A nanobody against an AsnC/Lrp ligand-binding domain

An arginine stands out on the surface this nanobody is designed to cover. It projects from a helix, with a methionine on either side and a threonine-rich strand close by. The target is a transcription regulator, an AsnC/Lrp ligand binding domain-containing protein. All structures and binding effects described here come from computation rather than measurement.

Target sequence: MASEAVTKVAWVLIEVDPGMEREVYQQLLELENITETHIVFGPKDIVVKIEFLSEREMTETLIGKMRMVSGIKDTTTMIALEV

Starting nanobody: QVQLVESGGGLVQAGGSLRLSCAASGLTLSTVSLAWFRRAPGKEREFVAAISWSDGITYYADSVKGRFTISRDHAKNTVSLQMNSLRPEDTAVYYCAAEEVTGSFSSGILTGRWYWGQGTRVTVSA

Backbone model:
Amino acid sequence: MASEAVTKVAWVLIEVDPGMEREVYQQLLELENITETHIVFGPKDIVVKIEFLSEREMTETLIGKMRMVSGIKDTTTMIALEV
Amino acid sequence: QVQLVESGGGLVQAGGSLRLSCAASGLTLSTVSLAWFRRAPGKEREFVAAISWSDGITYYADSVKGRFTISRDHAKNTVSLQMNSLRPEDTAVYYCAAEEVTGSFSSGILTGRWYWGQGTRVTVSA
């Protein structure tokens, strides 16, 4: 039942290797659970929005799949509070 | 103080096998995933395989599935890549990488930081 499943959101701030912004961006667009991807100004290079149903889904598929992306230097994942 | 040291590269004939090793130090391995990437001449670095240190879950690039096996050795703090049925297109410098994850789901913040080794060269001759 769709009403019993609550989609959770996390935002990931990504720092990439110099010159890799476009390449990383294109690879992230291929990942199904990433619903927004933006190259940004500021101390980080890319921001993504991840939707997930459980902690396992976030860690096993979304974070694992991001490890396959060449060019990522650092990530910081911030799990959205449900209000 | 983090060190990733690759070994085991070399020259091998097509169809042959080679085993790479990566020794990790200066990291708390229970919070780490270790991976192999490779860079072929004139190409960008690409993902090969990864393993979660704590639970042993593995991931492989489609181009190496069934031929390469990533494994870990808790006693030696090493990760290995067994490469079978090698092809000339597997020729590359192979890099060990580690993602150290800190924080937790319950804290609401997770940080992943990547560390890289210097690489070991693998050449596969026809």

Residues are numbered sequentially along each chain, with no antibody numbering scheme. In the starting model, the nanobody's third binding loop, CDR3, runs antiparallel to the target strand. Its Gly108, Leu110, Gly112 and Trp114 form backbone hydrogen bonds with target Ile79, Thr77, Thr75 and Lys73, respectively. The target's helical arginine, Arg67, meets binder Ser33, Glu99 and Trp114, while target Met68 lies against binder Phe47 and Tyr59. Each round edits the current lead, the best nanobody so far, beginning with the starting design.

Round 1 makes G112L in CDR3, and predicted affinity is lower. Gly112 hydrogen-bonds to target Thr75 through its backbone, whereas the leucine variant has no reliable placement on the target. A bulky side chain may keep the strands from approaching closely, though without a dependable structure this is only an inference.

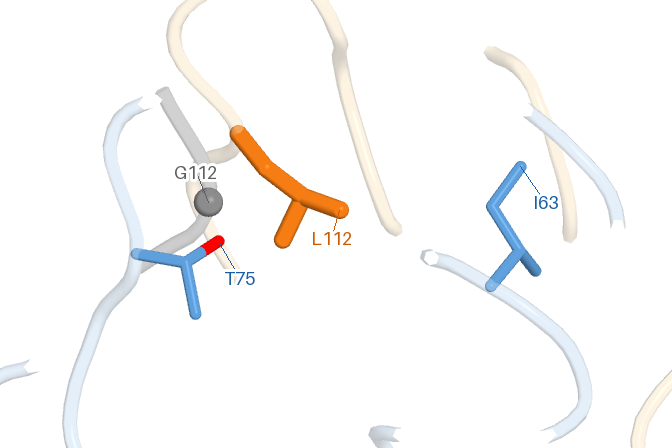
G112L near target Ile63 and Thr75, with the old residue in gray, the new side chain in orange and target residues in blue. Dashes in these pictures mark polar contacts in a single prediction; the discussion ignores those that don't recur across predictions.

Round 2 combines S33D and F105T, and predicted binding is reduced. In the lead, Ser33 of CDR1 hydrogen-bonds to target Arg67 and rests against it, while Phe105 of CDR3 covers a patch formed by target Phe52, Glu55, Met58 and Ile79. An aspartate could in principle pair with the arginine, but the variant's pose is too uncertain to show this, and the round cannot separate the two edits.

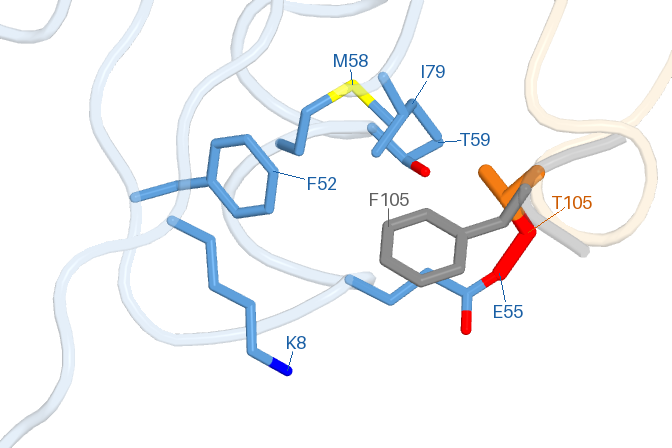
F105T among target Lys8, Phe52, Glu55, Met58, Thr59 and Ile79.

In round 3, L110K is predicted to destabilize the complex. Leu110 belongs to the paired stretch of CDR3, opposite target Thr77. Lysine could offer the same backbone hydrogen bond, so its charged side chain is the likelier problem, perhaps because it would have to shed water here. Its contacts cannot be assigned with confidence.

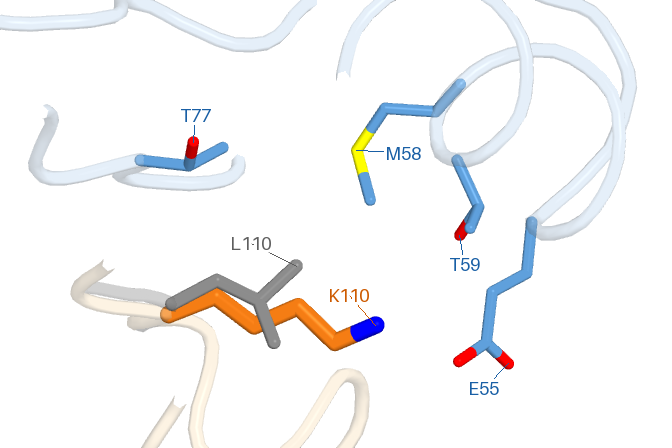
L110K with target Glu55, Met58, Thr59 and Thr77.

Round 4 pairs L110R with G112H, and predicted affinity is lower. The original residues pair with the backbone of target Thr77 and Thr75, and the variant settles into no clear binding mode. Positive charge at 110 and bulk at 112 each echo an earlier single edit, so either or both could be responsible.

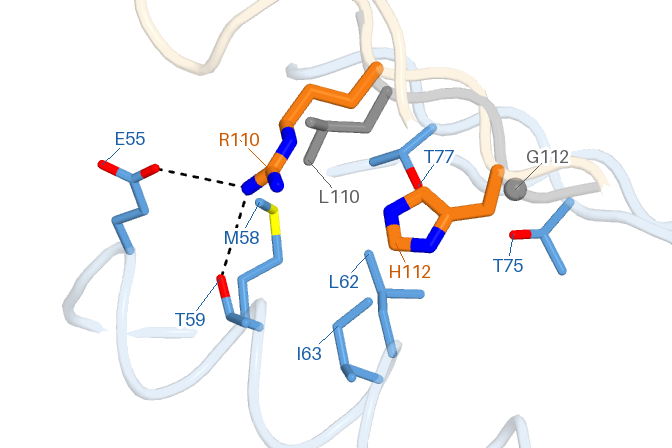
L110R and G112H with target residues including Met58, Leu62, Ile63, Thr75 and Thr77.

Round 5 takes F105T alone, and predicted binding is reduced. The phenylalanine ring lies against target Phe52, Glu55, Met58 and Ile79, a largely nonpolar surface. Threonine is short and partly polar, so it probably cannot cover the same area, and the variant yields no trustworthy complex. The starting design remains the current lead.

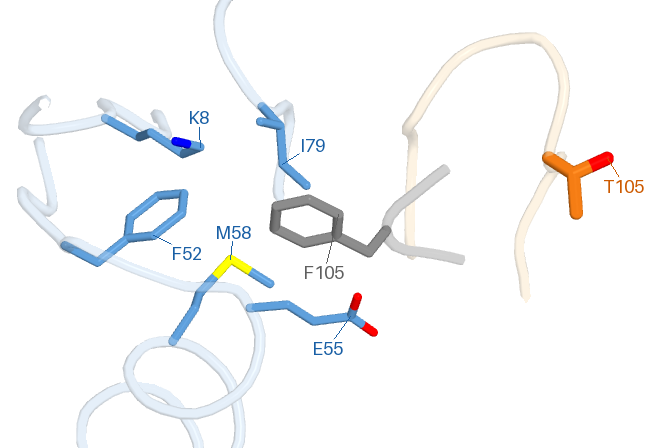
F105T laid onto the earlier design's pose, with target Lys8, Phe52, Glu55, Met58 and Ile79.

Round 6 makes E99W in CDR3, and predicted affinity is higher. Glu99 forms a salt bridge with target Arg67, which the tryptophan gives up in exchange for packing against target Thr75. Elsewhere, binder Leu110 gains packing against target Thr77, and framework Glu44 no longer sits close to the like-charged target Glu23. Burying the broad indole ring plausibly repays more than the salt bridge did, since charged groups pay a price for leaving water. E99W is carried forward in the new lead.

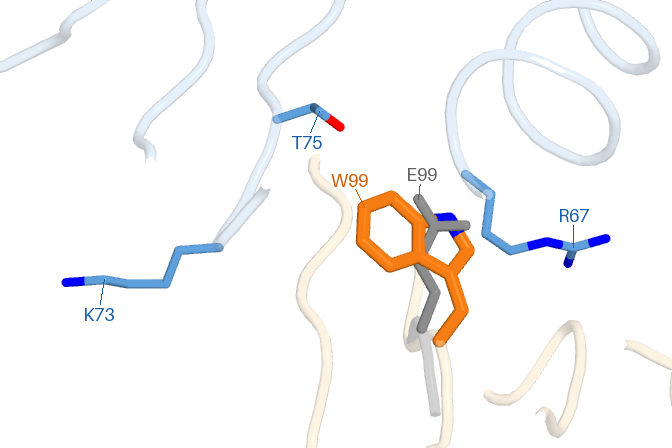
E99W beside target Arg67, Lys73 and Thr75.

With G108S in round 7, predicted binding is greatly reduced. Gly108 holds one end of the CDR3 pairing through a backbone hydrogen bond with target Ile79, and the serine variant cannot be placed reliably. Since serine is a small addition, the position may lack room for any side chain, or may need a backbone bend that glycine adopts most easily.

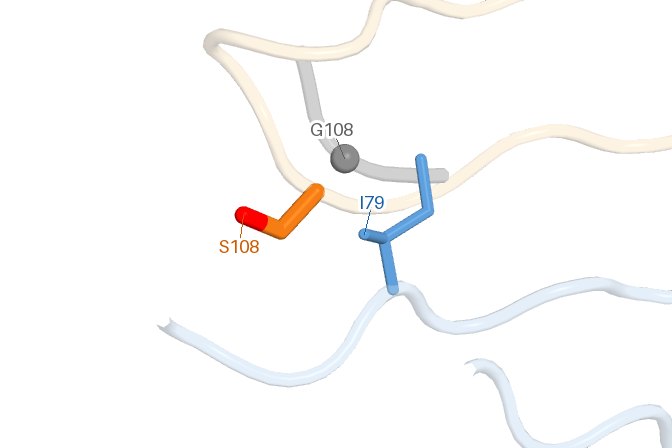
G108S next to target Ile79.

Round 8 tries W99L, and predicted affinity is much lower. Trp99 rests against target Thr75, while the leucine variant's contacts are uncertain. Nonpolar character alone is apparently not enough here, and the reach and flat face of the indole may be what count.

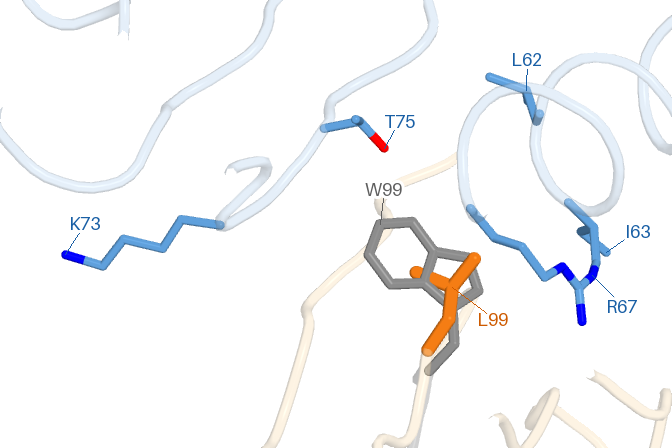
W99L with target Leu62, Ile63, Arg67, Lys73 and Thr75.

G108L, in round 9, is predicted to destabilize the complex severely. The lead's backbone link to target Ile79 gives way to a poorly defined arrangement. A nonpolar side chain thus fares badly where a polar one also did, which points toward space or backbone shape as the constraint.

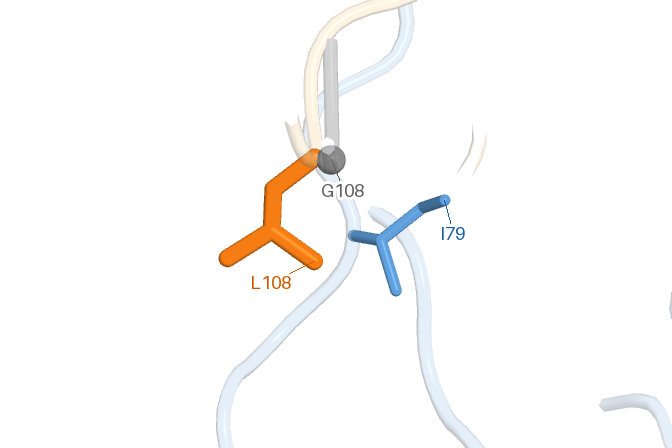
G108L next to target Ile79.

Round 10 applies F105T to the lead carrying Trp99, and predicted binding is sharply reduced. The ring that covers target Phe52, Glu55, Met58 and Ile79 is removed, and again no dependable pose emerges. The tryptophan at 99 evidently does not make up for it.

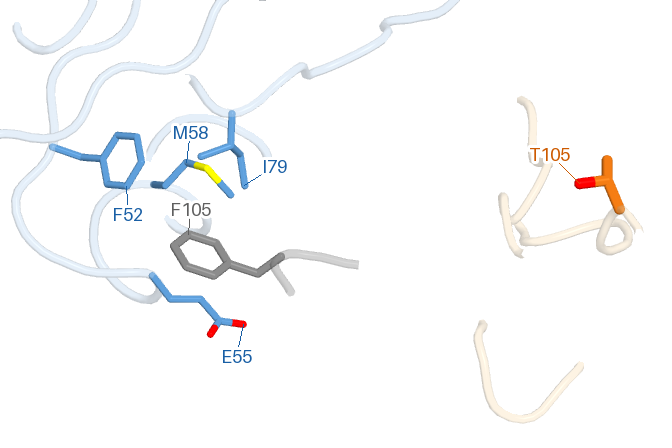
F105T superimposed on the earlier design's pose, with target Phe52, Glu55, Met58 and Ile79.

In round 11 the edit is G108V, and predicted affinity is far lower. Valine usually suits strands, so it might seem a natural partner for the backbone of target Ile79. Yet the variant has no convincing fit, consistent with a need for glycine's small size or flexibility at this point in the loop.

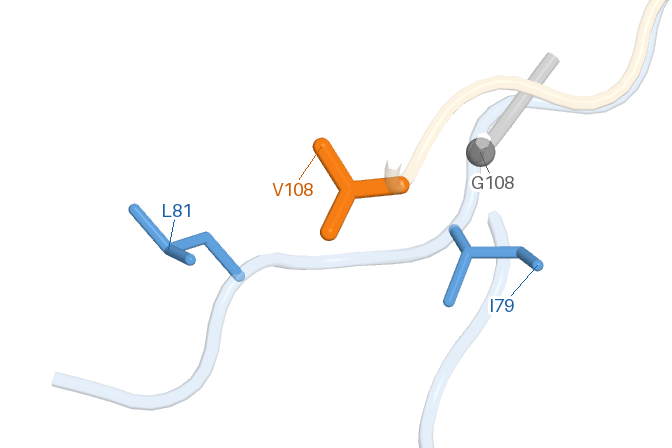
G108V near target Ile79 and Leu81.

Round 12 introduces G112E, and predicted binding is greatly reduced. The glutamate keeps the backbone pairing with target Thr75, packs against that residue and hydrogen-bonds to both Thr75 and Thr77. However, binder Leu110 loses its packing against target Thr77, framework Phe47 loses a backbone hydrogen bond to target Ser70, and binder Glu44 again approaches target Glu23. Accommodating the side chain may shift the whole nanobody, and threonines offer no opposite charge to a partly buried carboxylate. New local contacts can come with a poorer interface overall.

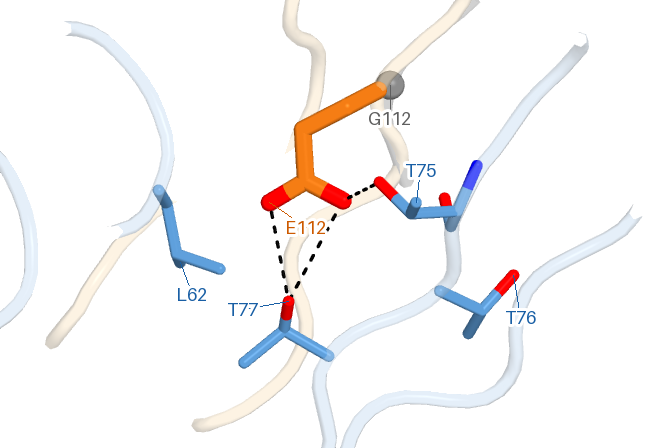
G112E with target Leu62, Thr75, Thr76 and Thr77.

Round 13 makes G108I, which is predicted to destabilize the complex strongly. Where glycine bonds to the backbone of target Ile79, isoleucine brings a bulky branch close to the main chain, and the binding mode becomes unclear. The result matches those for serine, leucine and valine.

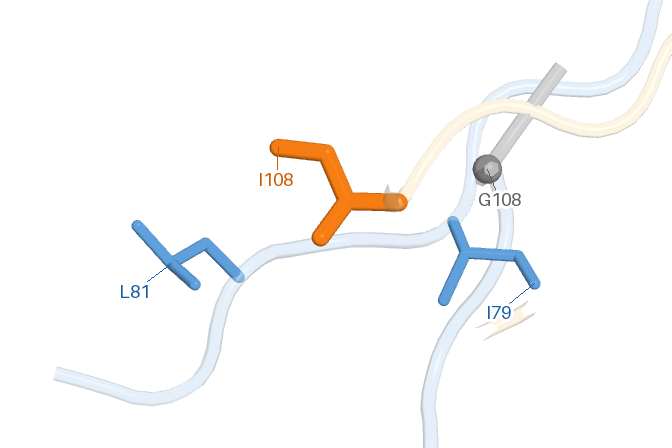
G108I near target Ile79 and Leu81.

Y59H and F105K come together in round 14, and predicted affinity is much lower. In the current lead, Tyr59 of CDR2 lies against target Gly64 and Met68, and Phe105 occupies the patch around target Phe52 and Met58. Histidine is a smaller ring than tyrosine, and lysine brings a charge to a mostly nonpolar surface, even with target Glu55 nearby. The variant's placement is unreliable, and neither edit can be singled out.

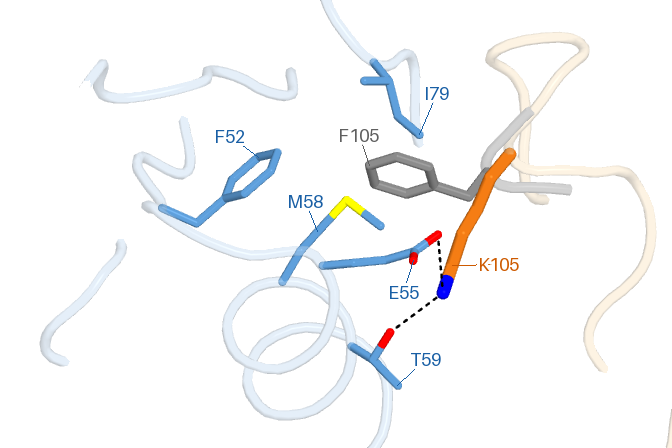
F105K among target Phe52, Glu55, Met58, Thr59 and Ile79.

Round 15 combines S33V and V101P, and predicted binding is steeply reduced. Valine lacks the hydroxyl with which Ser33 hydrogen-bonds to target Arg67. Val101 in CDR3 has no consistent contact with the target, but proline restricts the backbone and could reshape the loop. With no credible structure for the variant, both explanations stay open.

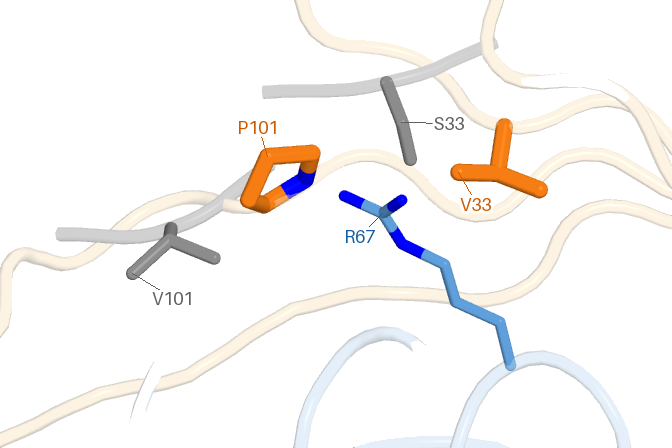
S33V and V101P with target Arg67.

In round 16, F105Y and I109D together give a far lower predicted affinity. Tyrosine keeps the ring that meets target Phe52, Glu55, Met58 and Ile79, but adds a hydroxyl. Binder Ile109 only grazes target Thr76 and Thr77, though aspartate is a poor strand former and could upset the pairing on either side. The new contacts are unresolved, and the round does not show whether tyrosine alone would be tolerated.

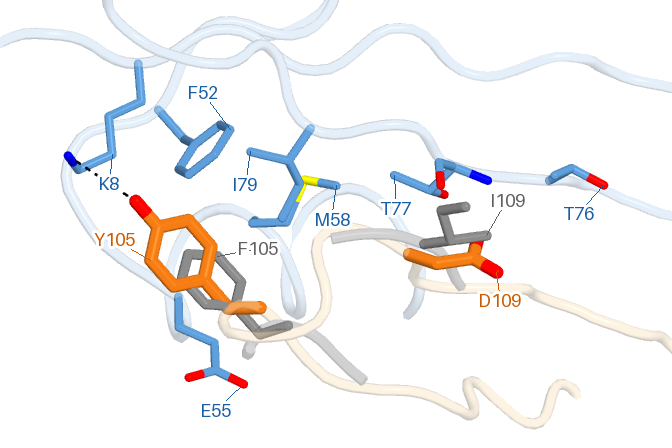
F105Y and I109D with target residues including Phe52, Met58, Thr76, Thr77 and Ile79.

Round 17 tries L110I, and predicted binding is improved. Isoleucine retains the backbone hydrogen bond with target Thr77 but loses leucine's packing against that residue, so the contacts do not explain the gain. One possibility is that its branched side chain favors an extended backbone while remaining nonpolar, unlike the lysine and arginine tried earlier. The current lead now carries E99W and L110I.

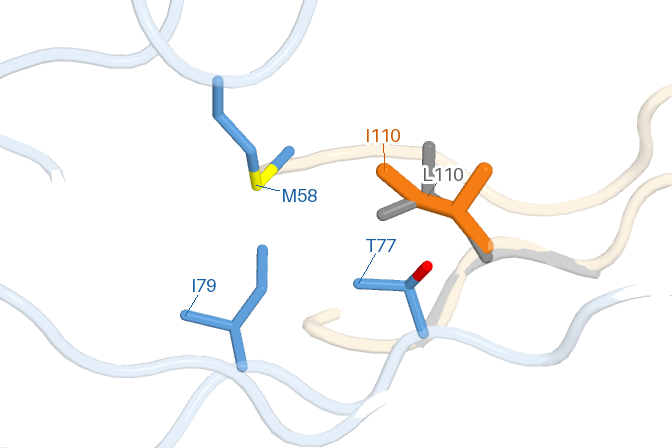
L110I beside target Met58, Thr77 and Ile79.

Round 18 makes F105T in this lead, and predicted affinity is much lower. Without the ring against target Phe52, Glu55, Met58 and Ile79, the nanobody once more lacks a well-defined position. The same direction in three backgrounds supports reading Phe105 as an anchor.

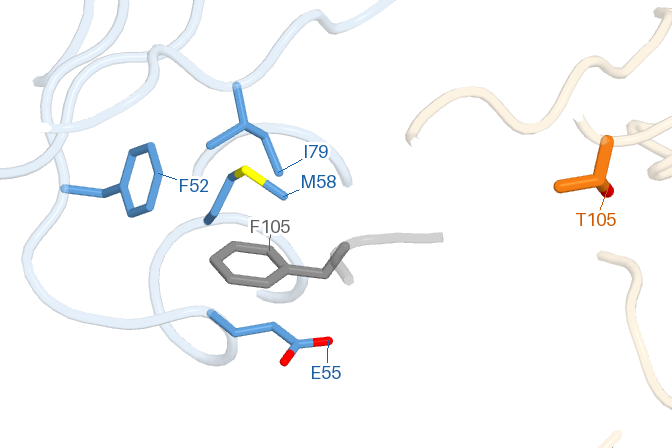
F105T overlaid on the earlier design's pose, with target Phe52, Glu55, Met58 and Ile79.

Round 19 pairs S52D with W114R, and the combination is predicted to stabilize the complex. Ser52 in CDR2 has no lasting target contact, whereas Asp52 forms a salt bridge with target Arg67, giving it an acidic partner again. In CDR3, Trp114 lies against Arg67 and pairs with the backbone of target Lys73. Arg114 keeps that pairing, packs against Lys73 and hydrogen-bonds to the backbone of target Arg67, Val69 and Ile72. Carbonyl oxygens are often left free where a helix ends in a loop, which would suit arginine's positive, hydrogen-donating tip.

Beyond the edited positions, framework Phe37 gains contact with target Met68 and Ser70, and binder Trp99 with target Ile72. Binder Phe47 loses its backbone hydrogen bond to target Ser70, and binder Arg113 its salt bridge with target Asp74. Both edits have plausible benefits, but their shares cannot be separated, and both are kept.

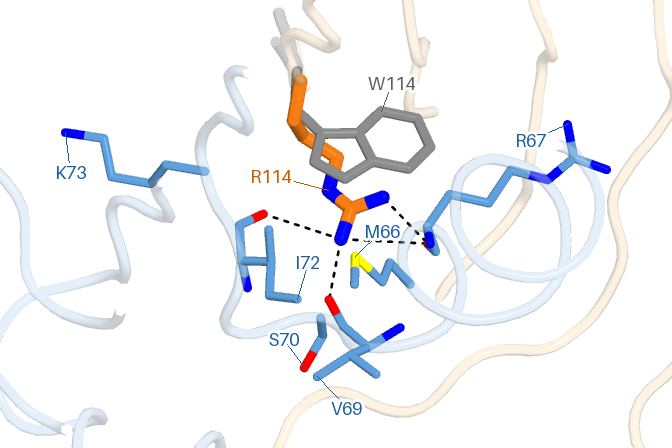
W114R with target Met66, Arg67, Val69, Ser70, Ile72 and Lys73.

The best design overall carries S52D, E99W, L110I and W114R. Its predicted affinity is far higher than that of the start, and its interface is modelled with confidence.

Final nanobody: QVQLVESGGGLVQAGGSLRLSCAASGLTLSTVSLAWFRRAPGKEREFVAAIDWSDGITYYADSVKGRFTISRDHAKNTVSLQMNSLRPEDTAVYYCAAWEVTGSFSSGIITGRRYWGQGTRVTVSA

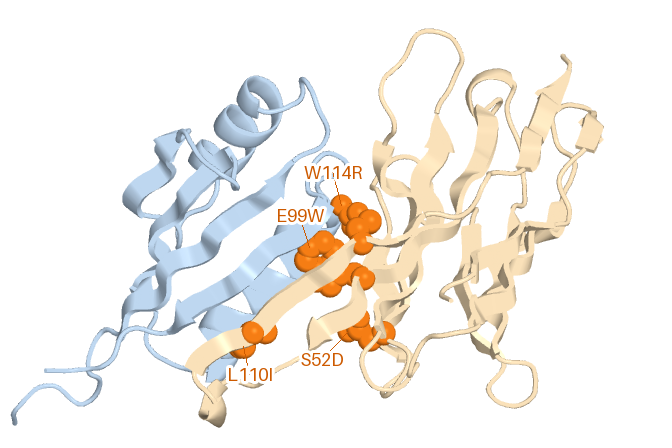
The whole final complex, with the target in pale blue, the binder in pale orange and the side chains that differ from the start as orange spheres.

The predictions favor a binder whose CDR3 pairs with the target strand from Lys73 to Ile79. Along that stretch they prefer glycine at binder positions 108 and 112, and a nonpolar residue at 110, with isoleucine ahead of leucine. They also favor large aromatic side chains nearby: Phe105 on the patch formed by target Phe52, Glu55, Met58 and Ile79, and Trp99 against target Arg67, Ile72 and Thr75.

Around target Arg67, the favored arrangement has hydrogen bonds from binder Ser33 and Tyr59, an acid at 52, and an arginine at 114 reaching the nearby target backbone, with the last two supported only as a pair. Binder Phe37, Phe47 and Tyr59 cover target Met68. The predictions argue against adding a side chain at 108 or 112, even one that makes new hydrogen bonds, against positive charge at 110, and against exchanging the rings at 99 and 105 for smaller residues.